# Reading an antibody interface, variant by variant

The target is a glyoxalase-like domain-containing protein: MHRSRIGVVLIDHPDASYDASAAFWAGARGGARRSSEAPGAEPYESLDRLPGEVMLELQRTGAGTPPRVHLDIETDDVEAEVARVTALGATVHERREGYVILADPGGLLFCVVPVQTGDAFAQHATTWE

The starting binder is an antibody Fv: VH: QVQLQESGPGLVKPSETLSLTCTVSGFSVSKHPWHWVRQAPGKGLEWLGVIYIGGVTKYNTPFTSRLTISVDTSKNQFSLKLSSVTAADTAVYYCARGRFTYLDHWGQGTLVTVSS VL: EIVLTQSPDFQSVTPKEKVTITCRASQSVSKELHWYQQKPDQSPKLLIKHASKLVSGIPSRFSGSGSGTDFTLTINSLEAEDAATYYCQQQTTGLRTFGQGTKLEIK

Predicted complex (target, then binder):
Amino acid sequence: MHRSRIGVVLIDHPDASYDASAAFWAGARGGARRSSEAPGAEPYESLDRLPGEVMLELQRTGAGTPPRVHLDIETDDVEAEVARVTALGATVHERREGYVILADPGGLLFCVVPVQTGDAFAQHATTWE
Amino acid sequence: QVQLQESGPGLVKPSETLSLTCTVSGFSVSKHPWHWVRQAPGKGLEWLGVIYIGGVTKYNTPFTSRLTISVDTSKNQFSLKLSSVTAADTAVYYCARGRFTYLDHWGQGTLVTVSS
Amino acid sequence: EIVLTQSPDFQSVTPKEKVTITCRASQSVSKELHWYQQKPDQSPKLLIKHASKLVSGIPSRFSGSGSGTDFTLTINSLEAEDAATYYCQQQTTGLRTFGQGTKLEIK
């Protein structure tokens, strides 16, 4: 028995397009980019959360990587959630310290991560047997 | 406790369809991914394909046009159909349970010979 | 396609010796490399998962190491019942492949 949910939506951009994208998506949500620090300083920055307190993040990725969206599944048991999603057809792309990068059956990368959203996890997560 | 048993005809004629069933005991067939692997006489292991929870299938590249894997939840079984067989398809066929990215339980294997 | 190349193909070994079998992947498979033992006329049996994690019930003389492209299965103090063929296996892009196998015979 463990719990999980899609807790983070990430918008990935390489450095060359990151700052313009961050400004764009903040504005698309009706606001402004909260970070005014120097470009390239932060690997992640947050926008206002989505309904259900799902995080919306921008991630700075490596040079030459394509822009994309990926999802993080947050969980209180990473190993159990990896077992669950691989049984559904996910493949393991890379194991990292404390989290795992996977691909769905069509090759779309996503992550299984420890709890990211605090109390929102307890409120919204699904319990699995 | 977990037991997998392959069953089906041991002899299949060329150009016909090889059809095998794996009977699962100790676990529900609907709660795990299931694989087929074969081994030609004197040769190594060859992965054929998998069926995941929810019915997603993935087949090894040489078999994408000929292979079908399916589940029958009412009988707690999953099956293999390999169409248009030739002598090259003669092998011991194993069913196996997937876990993470490995195969943790295997059937005893059944020899299928493709011959006139 | 990821190709797994094992070495050696065949080895005749004396009991109590240390035996090393290698598996090289044509591209990185991270730690998603697993080892199986197949004794004559038997089904394969999982020995090592995720490159180095010993499966419950497998004797401690078996160990695995590696990450990325180069992996090793080690048998410390070989026993007669270890006469078998050993396979490495990986999964990437959902496609599972096996190495060609390494046959160990006891002399």
């Amino acid at each position: 028995m463990h719990r999980s949910r899609i807790g983070v939506v990430l918008i990935d951009h390489p450095d060359a397009s990151y700052d313009a994208s961050a400004a764009f998506w903040a504005g698309a949500r009706g606001g402004a980019r909260r970070s005014s620090e120097a470009p390239g300083a932060e690997p992640y920055e947050s926008l206002d959360r989505l309904p259900g307190e799902v995080m919306l993040e921008l991630q700075r990725t490596g040079a030459g990587t394509p822009p994309r969206v990926h999802l993080d599944i947050e969980t209180d048991d990473v190993e159990a959630e990896v077992a669950r999603v691989t049984a559904l057809g996910a493949t393991v792309h890379e194991r990292r310290e404390g989290y795992v990068i996977l691909a769905d059956p069509g090759g779309l990368l996503f992550c299984v991560v420890p709890v990211q959203t605090g109390d929102a996890f307890a409120q919204h997560a699904t319990t699995w047997e | 406790q977990v037991q997998l048993q392959e069953s089906g005809p041991g002899l299949v004629k060329p150009s016909e369809t090889l059809s095998l069933t794996c009977t699962v005991s100790g676990f529900s067939v609907s709660k795990h991914p299931w694989h087929w692997v074969r081994q030609a006489p004197g040769k190594g292991l060859e992965w054929l394909g998998v069926i995941y929870i929810g019915g997603v299938t993935k087949y090894n590249t040489p078999f994408t046009s000929r292979l079908t894997i399916s589940v029958d939840t009412s009988k707690n079984q999953f099956s293999l159909k390999l169409s248009s067989v030739t002598a090259a398809d003669t092998a011991v066929y194993y069913c196996a349970r997937g876990r993470f990215t490995y195969l943790d339980h295997w059937g005893q294997g059944t020899l299928v010979t493709v011959s006139s | 396609e990821i190709v797994l190349t094992q070495s050696p193909d065949f080895q005749s070994v004396t009991p109590k010796e240390k035996v090393t079998i290698t598996c090289r992947a044509s591209q990185s498979v991270s730690k998603e490399l697993h080892w199986y033992q197949q004794k004559p006329d038997q089904s394969p049996k999982l020995l090592i998962k995720h490159a180095s994690k010993l499966v419950s019930g497998i004797p401690s003389r078996f160990s695995g190491s590696g990450s990325g492209t180069d992996f090793t299965l080690t048998i410390n103090s070989l026993e007669a019942e270890d006469a078998a063929t050993y396979y490495c296996q990986q999964q990437t892009t959902g496609l599972r492949t096996f190495g060609q196998g390494t046959k160990l015979e006891i002399k």

The site spans a target helix (Glu79, Val82, Ala83, Thr86, Ala87, Leu88), a strand running from Thr91 to Arg95, and the loop residues Gly89 and Pro105. The binder's heavy chain, VH, mostly covers the helix, while its light chain, VL, faces the strand. Binder residues carry these chain labels and are numbered sequentially along each chain.

All structures and binding changes here are computed predictions, not laboratory observations. Each variant is made from, and compared with, the best design so far, called the working design.

## 1. VL Q91T

VL Gln91, in CDR-L3, rests against the target's Thr91. For the Q91T variant, we'd expect binding to be weaker than the working design's.

The model finds no reliable placement for it. Threonine is shorter than glutamine and may simply fail to reach the strand.

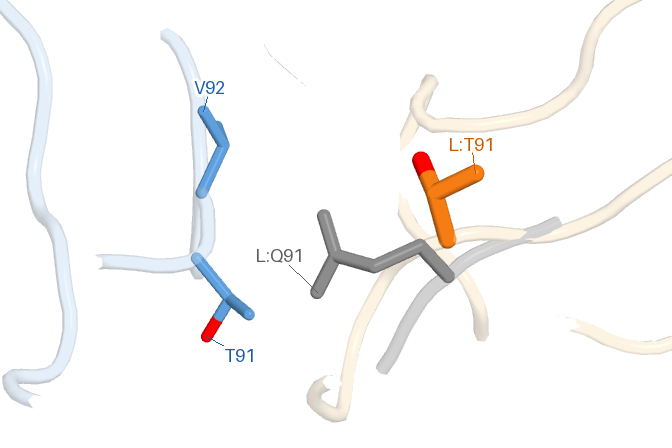
VL Q91T beside target Thr91 and Val92, with the old side chain gray, the new one orange and the target's residues blue. In every panel, a dashed line is a polar contact in that particular model; some don't hold up in repeat predictions, and the text doesn't count them.

## 2. VL E32V+G94S

VL Glu32, in CDR-L1, lies against target Val92 and forms a salt bridge with Arg95, while VL Gly94, in CDR-L3, grazes target Thr91. Together, E32V+G94S weakens predicted affinity.

The bound arrangement is uncertain. Valine cannot form the salt bridge, which is a plausible cost, but this variant does not separate the effects of the two swaps.

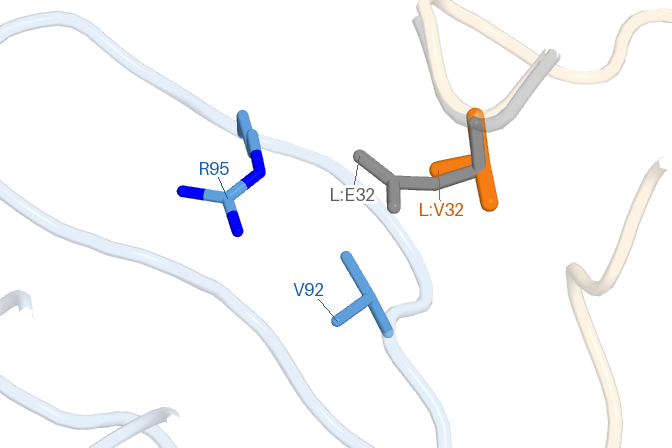
VL E32V with target Val92 and Arg95, the variant overlaid on the earlier design's pose.

## 3. VH I53V

VH Ile53, in CDR-H2, contacts target Ala87 and Leu88, and its backbone hydrogen-bonds to that of Ala87. In silico, I53V should leave affinity about where it is.

Valine keeps both the packing and the hydrogen bond, so isoleucine's extra carbon seems to add little. With nothing gained, the working design keeps isoleucine.

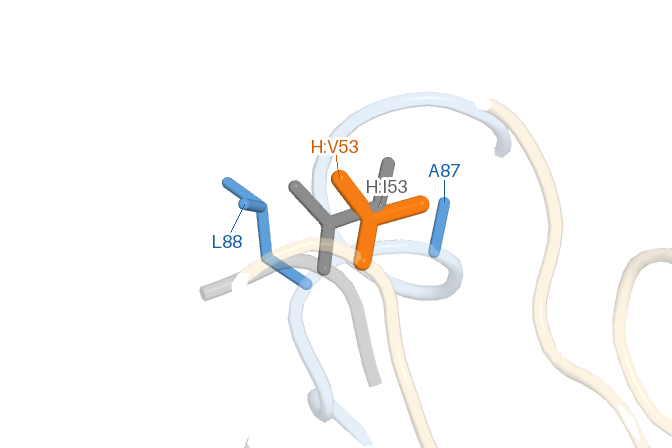
VH I53V next to target Ala87 and Leu88.

## 4. VL G94S

Here VL Gly94, which only brushes target Thr91, becomes serine with no accompanying swap. Set against the working design, the G94S variant is predicted to bind more weakly.

No dependable pose emerges. Glycine may matter because it fits a tight space or permits an unusual backbone turn. Since this swap is costly alone, the loss in variant 2 cannot be pinned on the salt bridge.

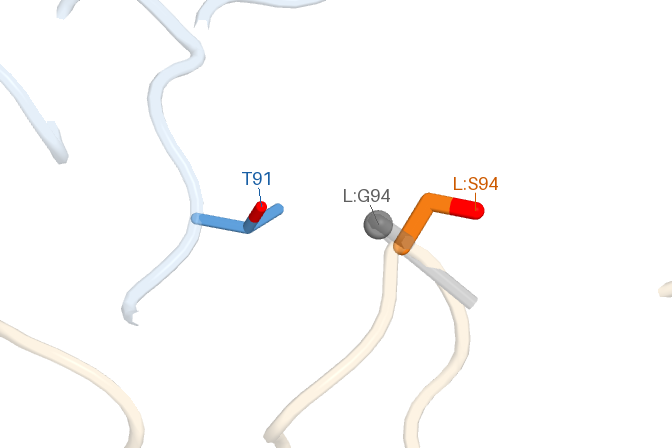
VL G94S near target Thr91.

## 5. VL Q91S

Serine replaces VL Gln91, the CDR-L3 residue lying against target Thr91. By the model's account, Q91S makes the binder hold the target less well.

Its new contacts cannot be assigned with confidence. Serine and threonine are both polar and both short, which suggests that polarity is no substitute for glutamine's length and amide group.

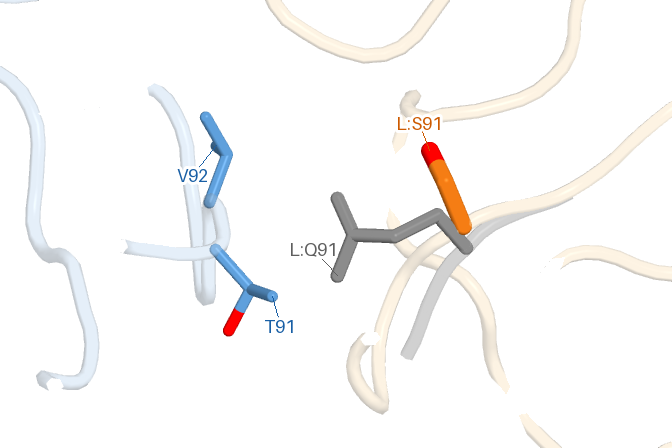
VL Q91S with target Thr91 and Val92.

## 6. VH Y52V

VH Tyr52, in CDR-H2, covers target Ala87, Leu88 and Gly89, where the helix gives way to a loop. With Y52V, computed affinity declines from that of the working design.

The model does not settle on a complex. A flat ring can lie across small residues such as alanine and glycine, and valine probably covers too little of that surface.

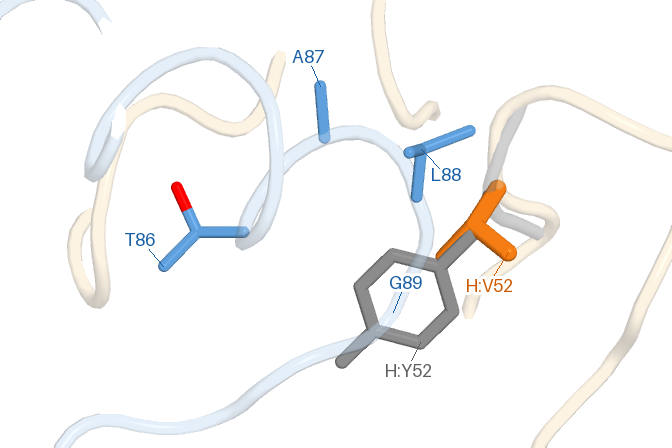
VH Y52V alongside target Thr86, Ala87, Leu88 and Gly89.

## 7. VH V56L

VH Val56, also in CDR-H2, makes only glancing contact with target Leu88 and Pro105. For the V56L variant, we'd expect stronger binding than the working design's.

VH Leu56 sits against target Pro105. Leucine reaches one carbon farther than valine, likely enough to turn a marginal touch into useful hydrophobic contact with the proline ring. The swap joins the working design.

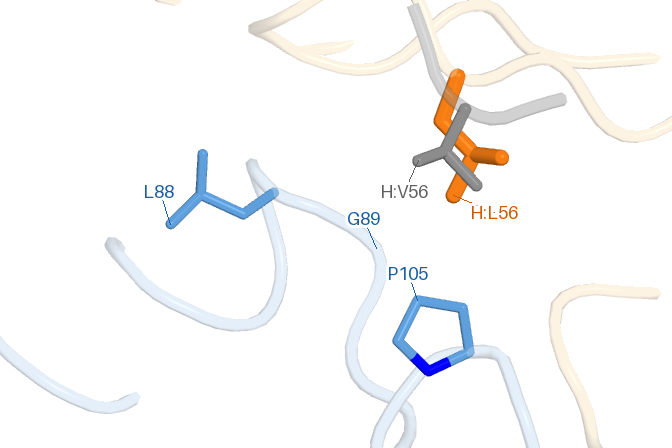
VH V56L with target Leu88, Gly89 and Pro105.

## 8. VH Y52H

Histidine takes the place of VH Tyr52 over target Ala87, Leu88 and Gly89. Y52H sharply weakens predicted affinity.

There is no trustworthy pose to inspect. Histidine is aromatic but has a smaller, more polar ring, so the position appears to need tyrosine's broader, more hydrophobic face.

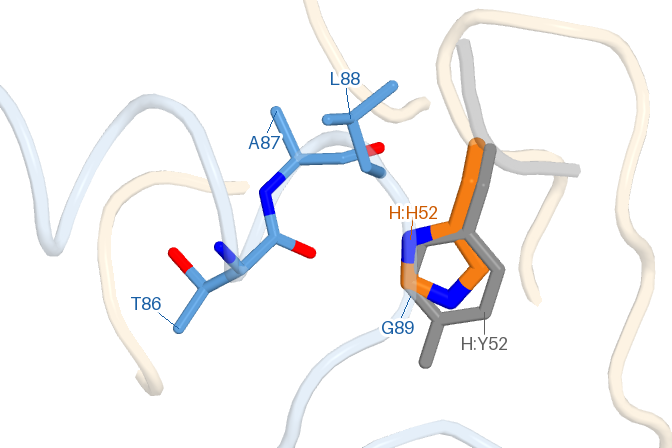
VH Y52H beside the target stretch from Thr86 to Gly89.

## 9. VL G94I

This swap puts a bulky, branched side chain on VL Gly94, at the fringe of target Thr91. In silico, G94I should lower affinity by a wide margin.

The variant cannot be placed reliably. Isoleucine takes more room and restricts the backbone more than serine does, so either crowding or loop strain could explain the heavy penalty.

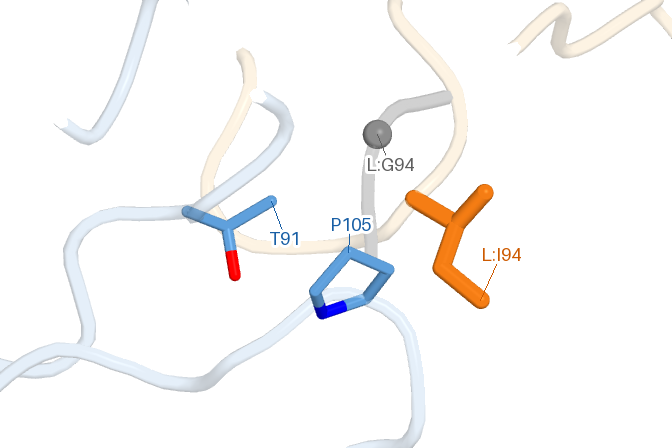
VL G94I with target Thr91 and Pro105.

## 10. VH I53F

Phenylalanine replaces VH Ile53, which touches target Ala87 and Leu88 and shares a backbone hydrogen bond with Ala87. Compared with the working design, the I53F variant is expected to bind far more weakly.

Its position on the target is unresolved. Valine is tolerated here, so the trouble is probably size or shape: a rigid ring may keep the two backbones from approaching closely.

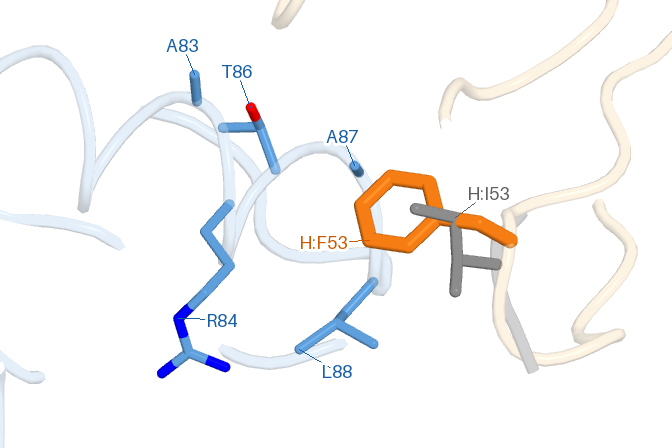
VH I53F, overlaid on the earlier design's pose, with target Ala83, Arg84, Thr86, Ala87 and Leu88.

## 11. VH Y52R

VH Tyr52, whose ring lies on target Ala87, Leu88 and Gly89, now becomes arginine. In the prediction, Y52R makes the binder engage the target much less well.

No convincing complex results. Arginine brings a flexible, charged side chain to an uncharged patch, which probably offers little in return for the water it must shed.

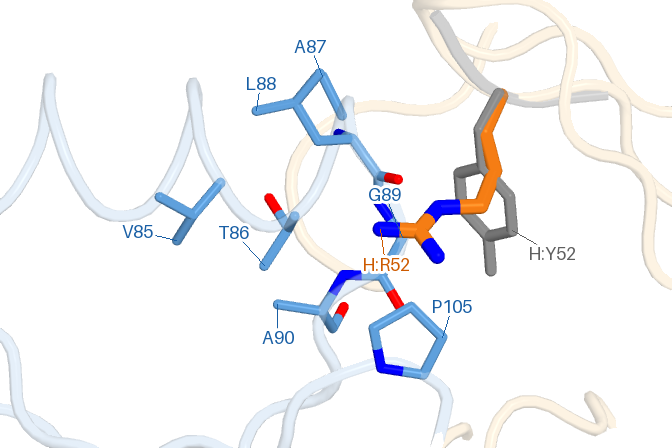
VH Y52R, overlaid on the earlier design's pose, with target Val85 through Ala90 and Pro105.

## 12. VH P33T

VH Pro33, in CDR-H1, leans on target Ala87. With P33T, modelled affinity falls below that of the working design.

VH Thr33 still meets target Ala87, so the contacts do not explain the loss. One possibility is that proline's rigidity helps hold the loop in shape.

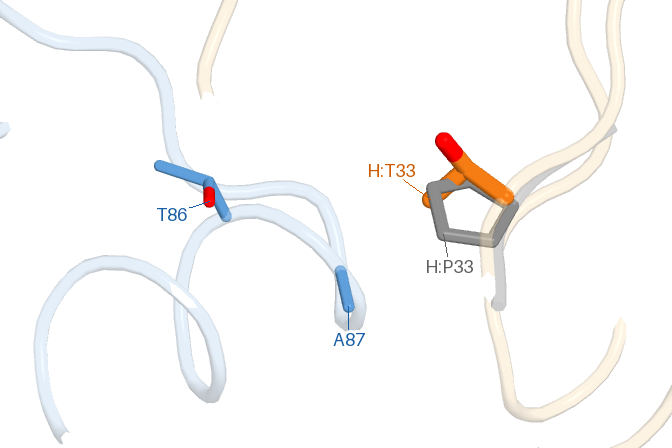
VH P33T near target Thr86 and Ala87.

## 13. VL E32I+G94Q

Isoleucine replaces VL Glu32, the neighbor of target Val92 and salt-bridge partner of Arg95, and glutamine replaces VL Gly94 at the edge of target Thr91. For E32I+G94Q, we'd expect binding far weaker than the working design's.

The new contacts are uncertain. The result fits the earlier sensitivity of VL Gly94, and the lost charge pair may add to it, but neither swap's share is known.

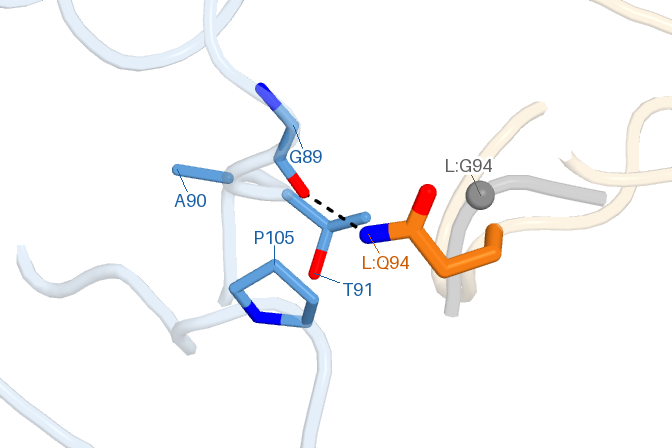
VL G94Q with target Gly89, Ala90, Thr91 and Pro105.

## 14. VH I53V

This swap returns on a working design that now has VH Leu56 in the same loop. VH Ile53 still contacts target Ala87 and Leu88 and hydrogen-bonds to the Ala87 backbone. I53V leaves predicted affinity essentially as is.

Valine again preserves these interactions, suggesting that either compact, branched side chain fits. Isoleucine stays.

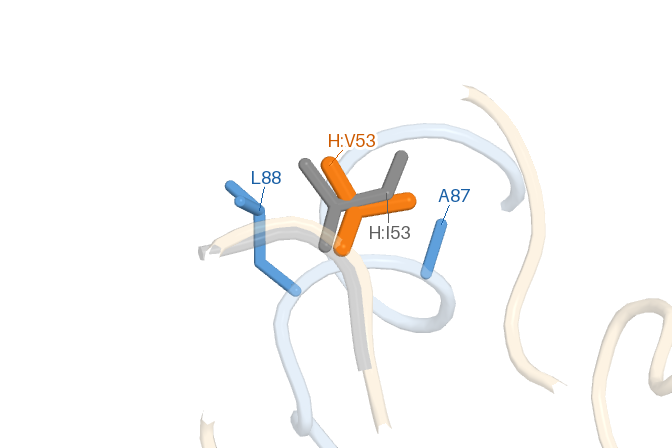
VH I53V against target Ala87 and Leu88.

## 15. VH G54L

VH Gly54, in CDR-H2, has no consistent contact with the target. Next to the working design, the G54L variant is predicted to bind more tightly.

VH Leu54 packs against target Leu88, a natural pairing of hydrophobic side chains. Elsewhere, VL Ser30 gains a hydrogen bond to the backbone of target Arg95, so a small adjustment of the whole Fv may contribute too. The swap is carried forward.

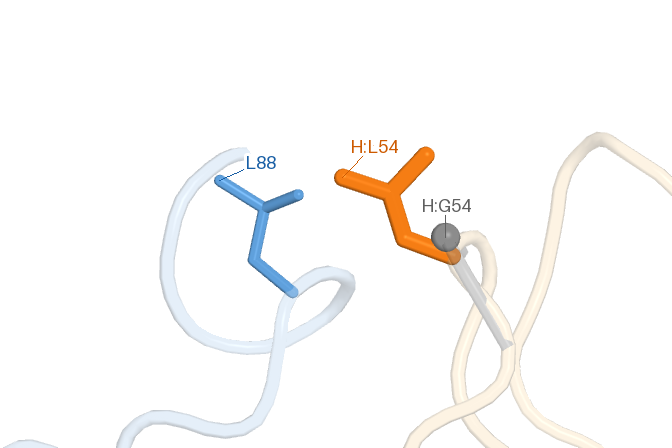
VH G54L beside target Leu88.

## 16. VH F100S

In the working design, VH Phe100 of CDR-H3 rests on the target helix at Val82 and Ala83. According to the model, F100S makes the binder bind the target better.

VH Ser100 only skims target Val82, Ala83, Thr86 and Arg95, so its own contacts hardly account for the gain. However, VL His50 now lies against target Arg95. Removing the bulky ring may let VL sit closer to the strand. The working design takes the serine.

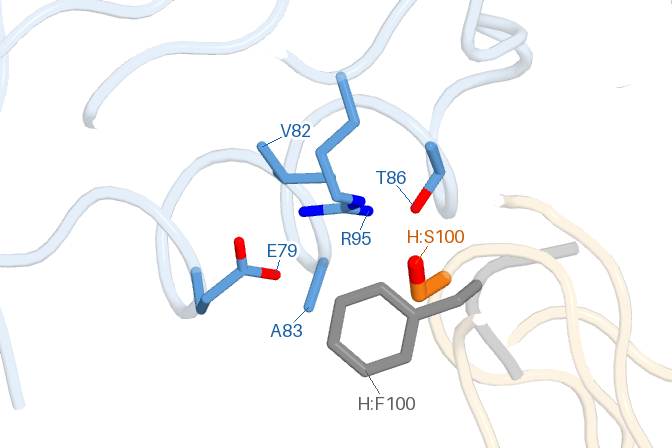
VH F100S with target Glu79, Val82, Ala83, Thr86 and Arg95.

## 17. VH L56Y + VL T93D

VH Leu56 sits on target Pro105, and VL Thr93, in CDR-L3, lightly touches target Thr91. With L56Y+T93D, computed affinity improves over that of the working design.

VH Tyr56 keeps the contact with target Pro105, VL Asp93 still only grazes target Thr91, and VL Gln91 loses its packing against that threonine. Aromatic rings often stack well on proline, which could explain the gain, but neither swap is tested alone. Both are kept.

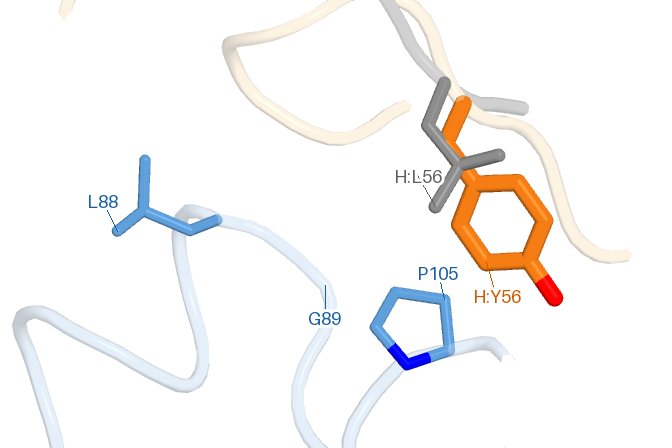
VH L56Y with target Leu88, Gly89 and Pro105.

## The resulting design

The best design overall is variant 17: VH: QVQLQESGPGLVKPSETLSLTCTVSGFSVSKHPWHWVRQAPGKGLEWLGVIYILGYTKYNTPFTSRLTISVDTSKNQFSLKLSSVTAADTAVYYCARGRSTYLDHWGQGTLVTVSS VL: EIVLTQSPDFQSVTPKEKVTITCRASQSVSKELHWYQQKPDQSPKLLIKHASKLVSGIPSRFSGSGSGTDFTLTINSLEAEDAATYYCQQQTDGLRTFGQGTKLEIK

It differs from the start by VH G54L+V56Y+F100S and VL T93D, and its predicted binding is far stronger.

The interface is modelled with confidence. VH Pro33, Tyr52, Ile53 and Leu54 gather around the end of the target helix, and VH Tyr56 meets target Pro105. From CDR-H3, VH Arg99 touches target Ala83 and VH Thr101 touches target Val92. On the strand, VL Gln91 hydrogen-bonds to the backbone of target Val92, while VL Ser30, Lys31, Glu32 and His50 surround target Arg95.

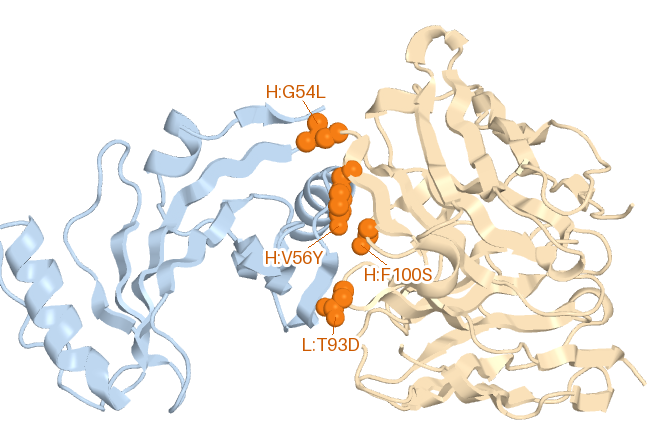
The whole final complex, with the target pale blue, the binder pale orange and the side chains that differ from the start as orange spheres.

## What this target wants

Around target Ala87, Leu88 and Gly89, the predictions favor closely fitted hydrophobic contact: proline at VH 33, tyrosine at VH 52, isoleucine or valine at VH 53, and leucine at VH 54. Toward target Pro105 they favor more reach than valine offers at VH 56, either leucine or tyrosine, the latter tested only together with VL Asp93. At VH 100, small serine is preferred to phenylalanine.

Along the strand, they favor polar partners. These are glutamine at VL 91 and, around target Arg95, hydrogen bonds from VL Ser30 and His50 plus the salt bridge from VL Glu32, although no variant isolates the value of those Arg95 interactions.

The swaps to avoid, on these predictions, are a smaller or charged residue at VH 52, a large ring at VH 53, threonine at VH 33, a short side chain at VL 91, and replacement of VL Gly94, which seems to matter despite scarcely touching the target.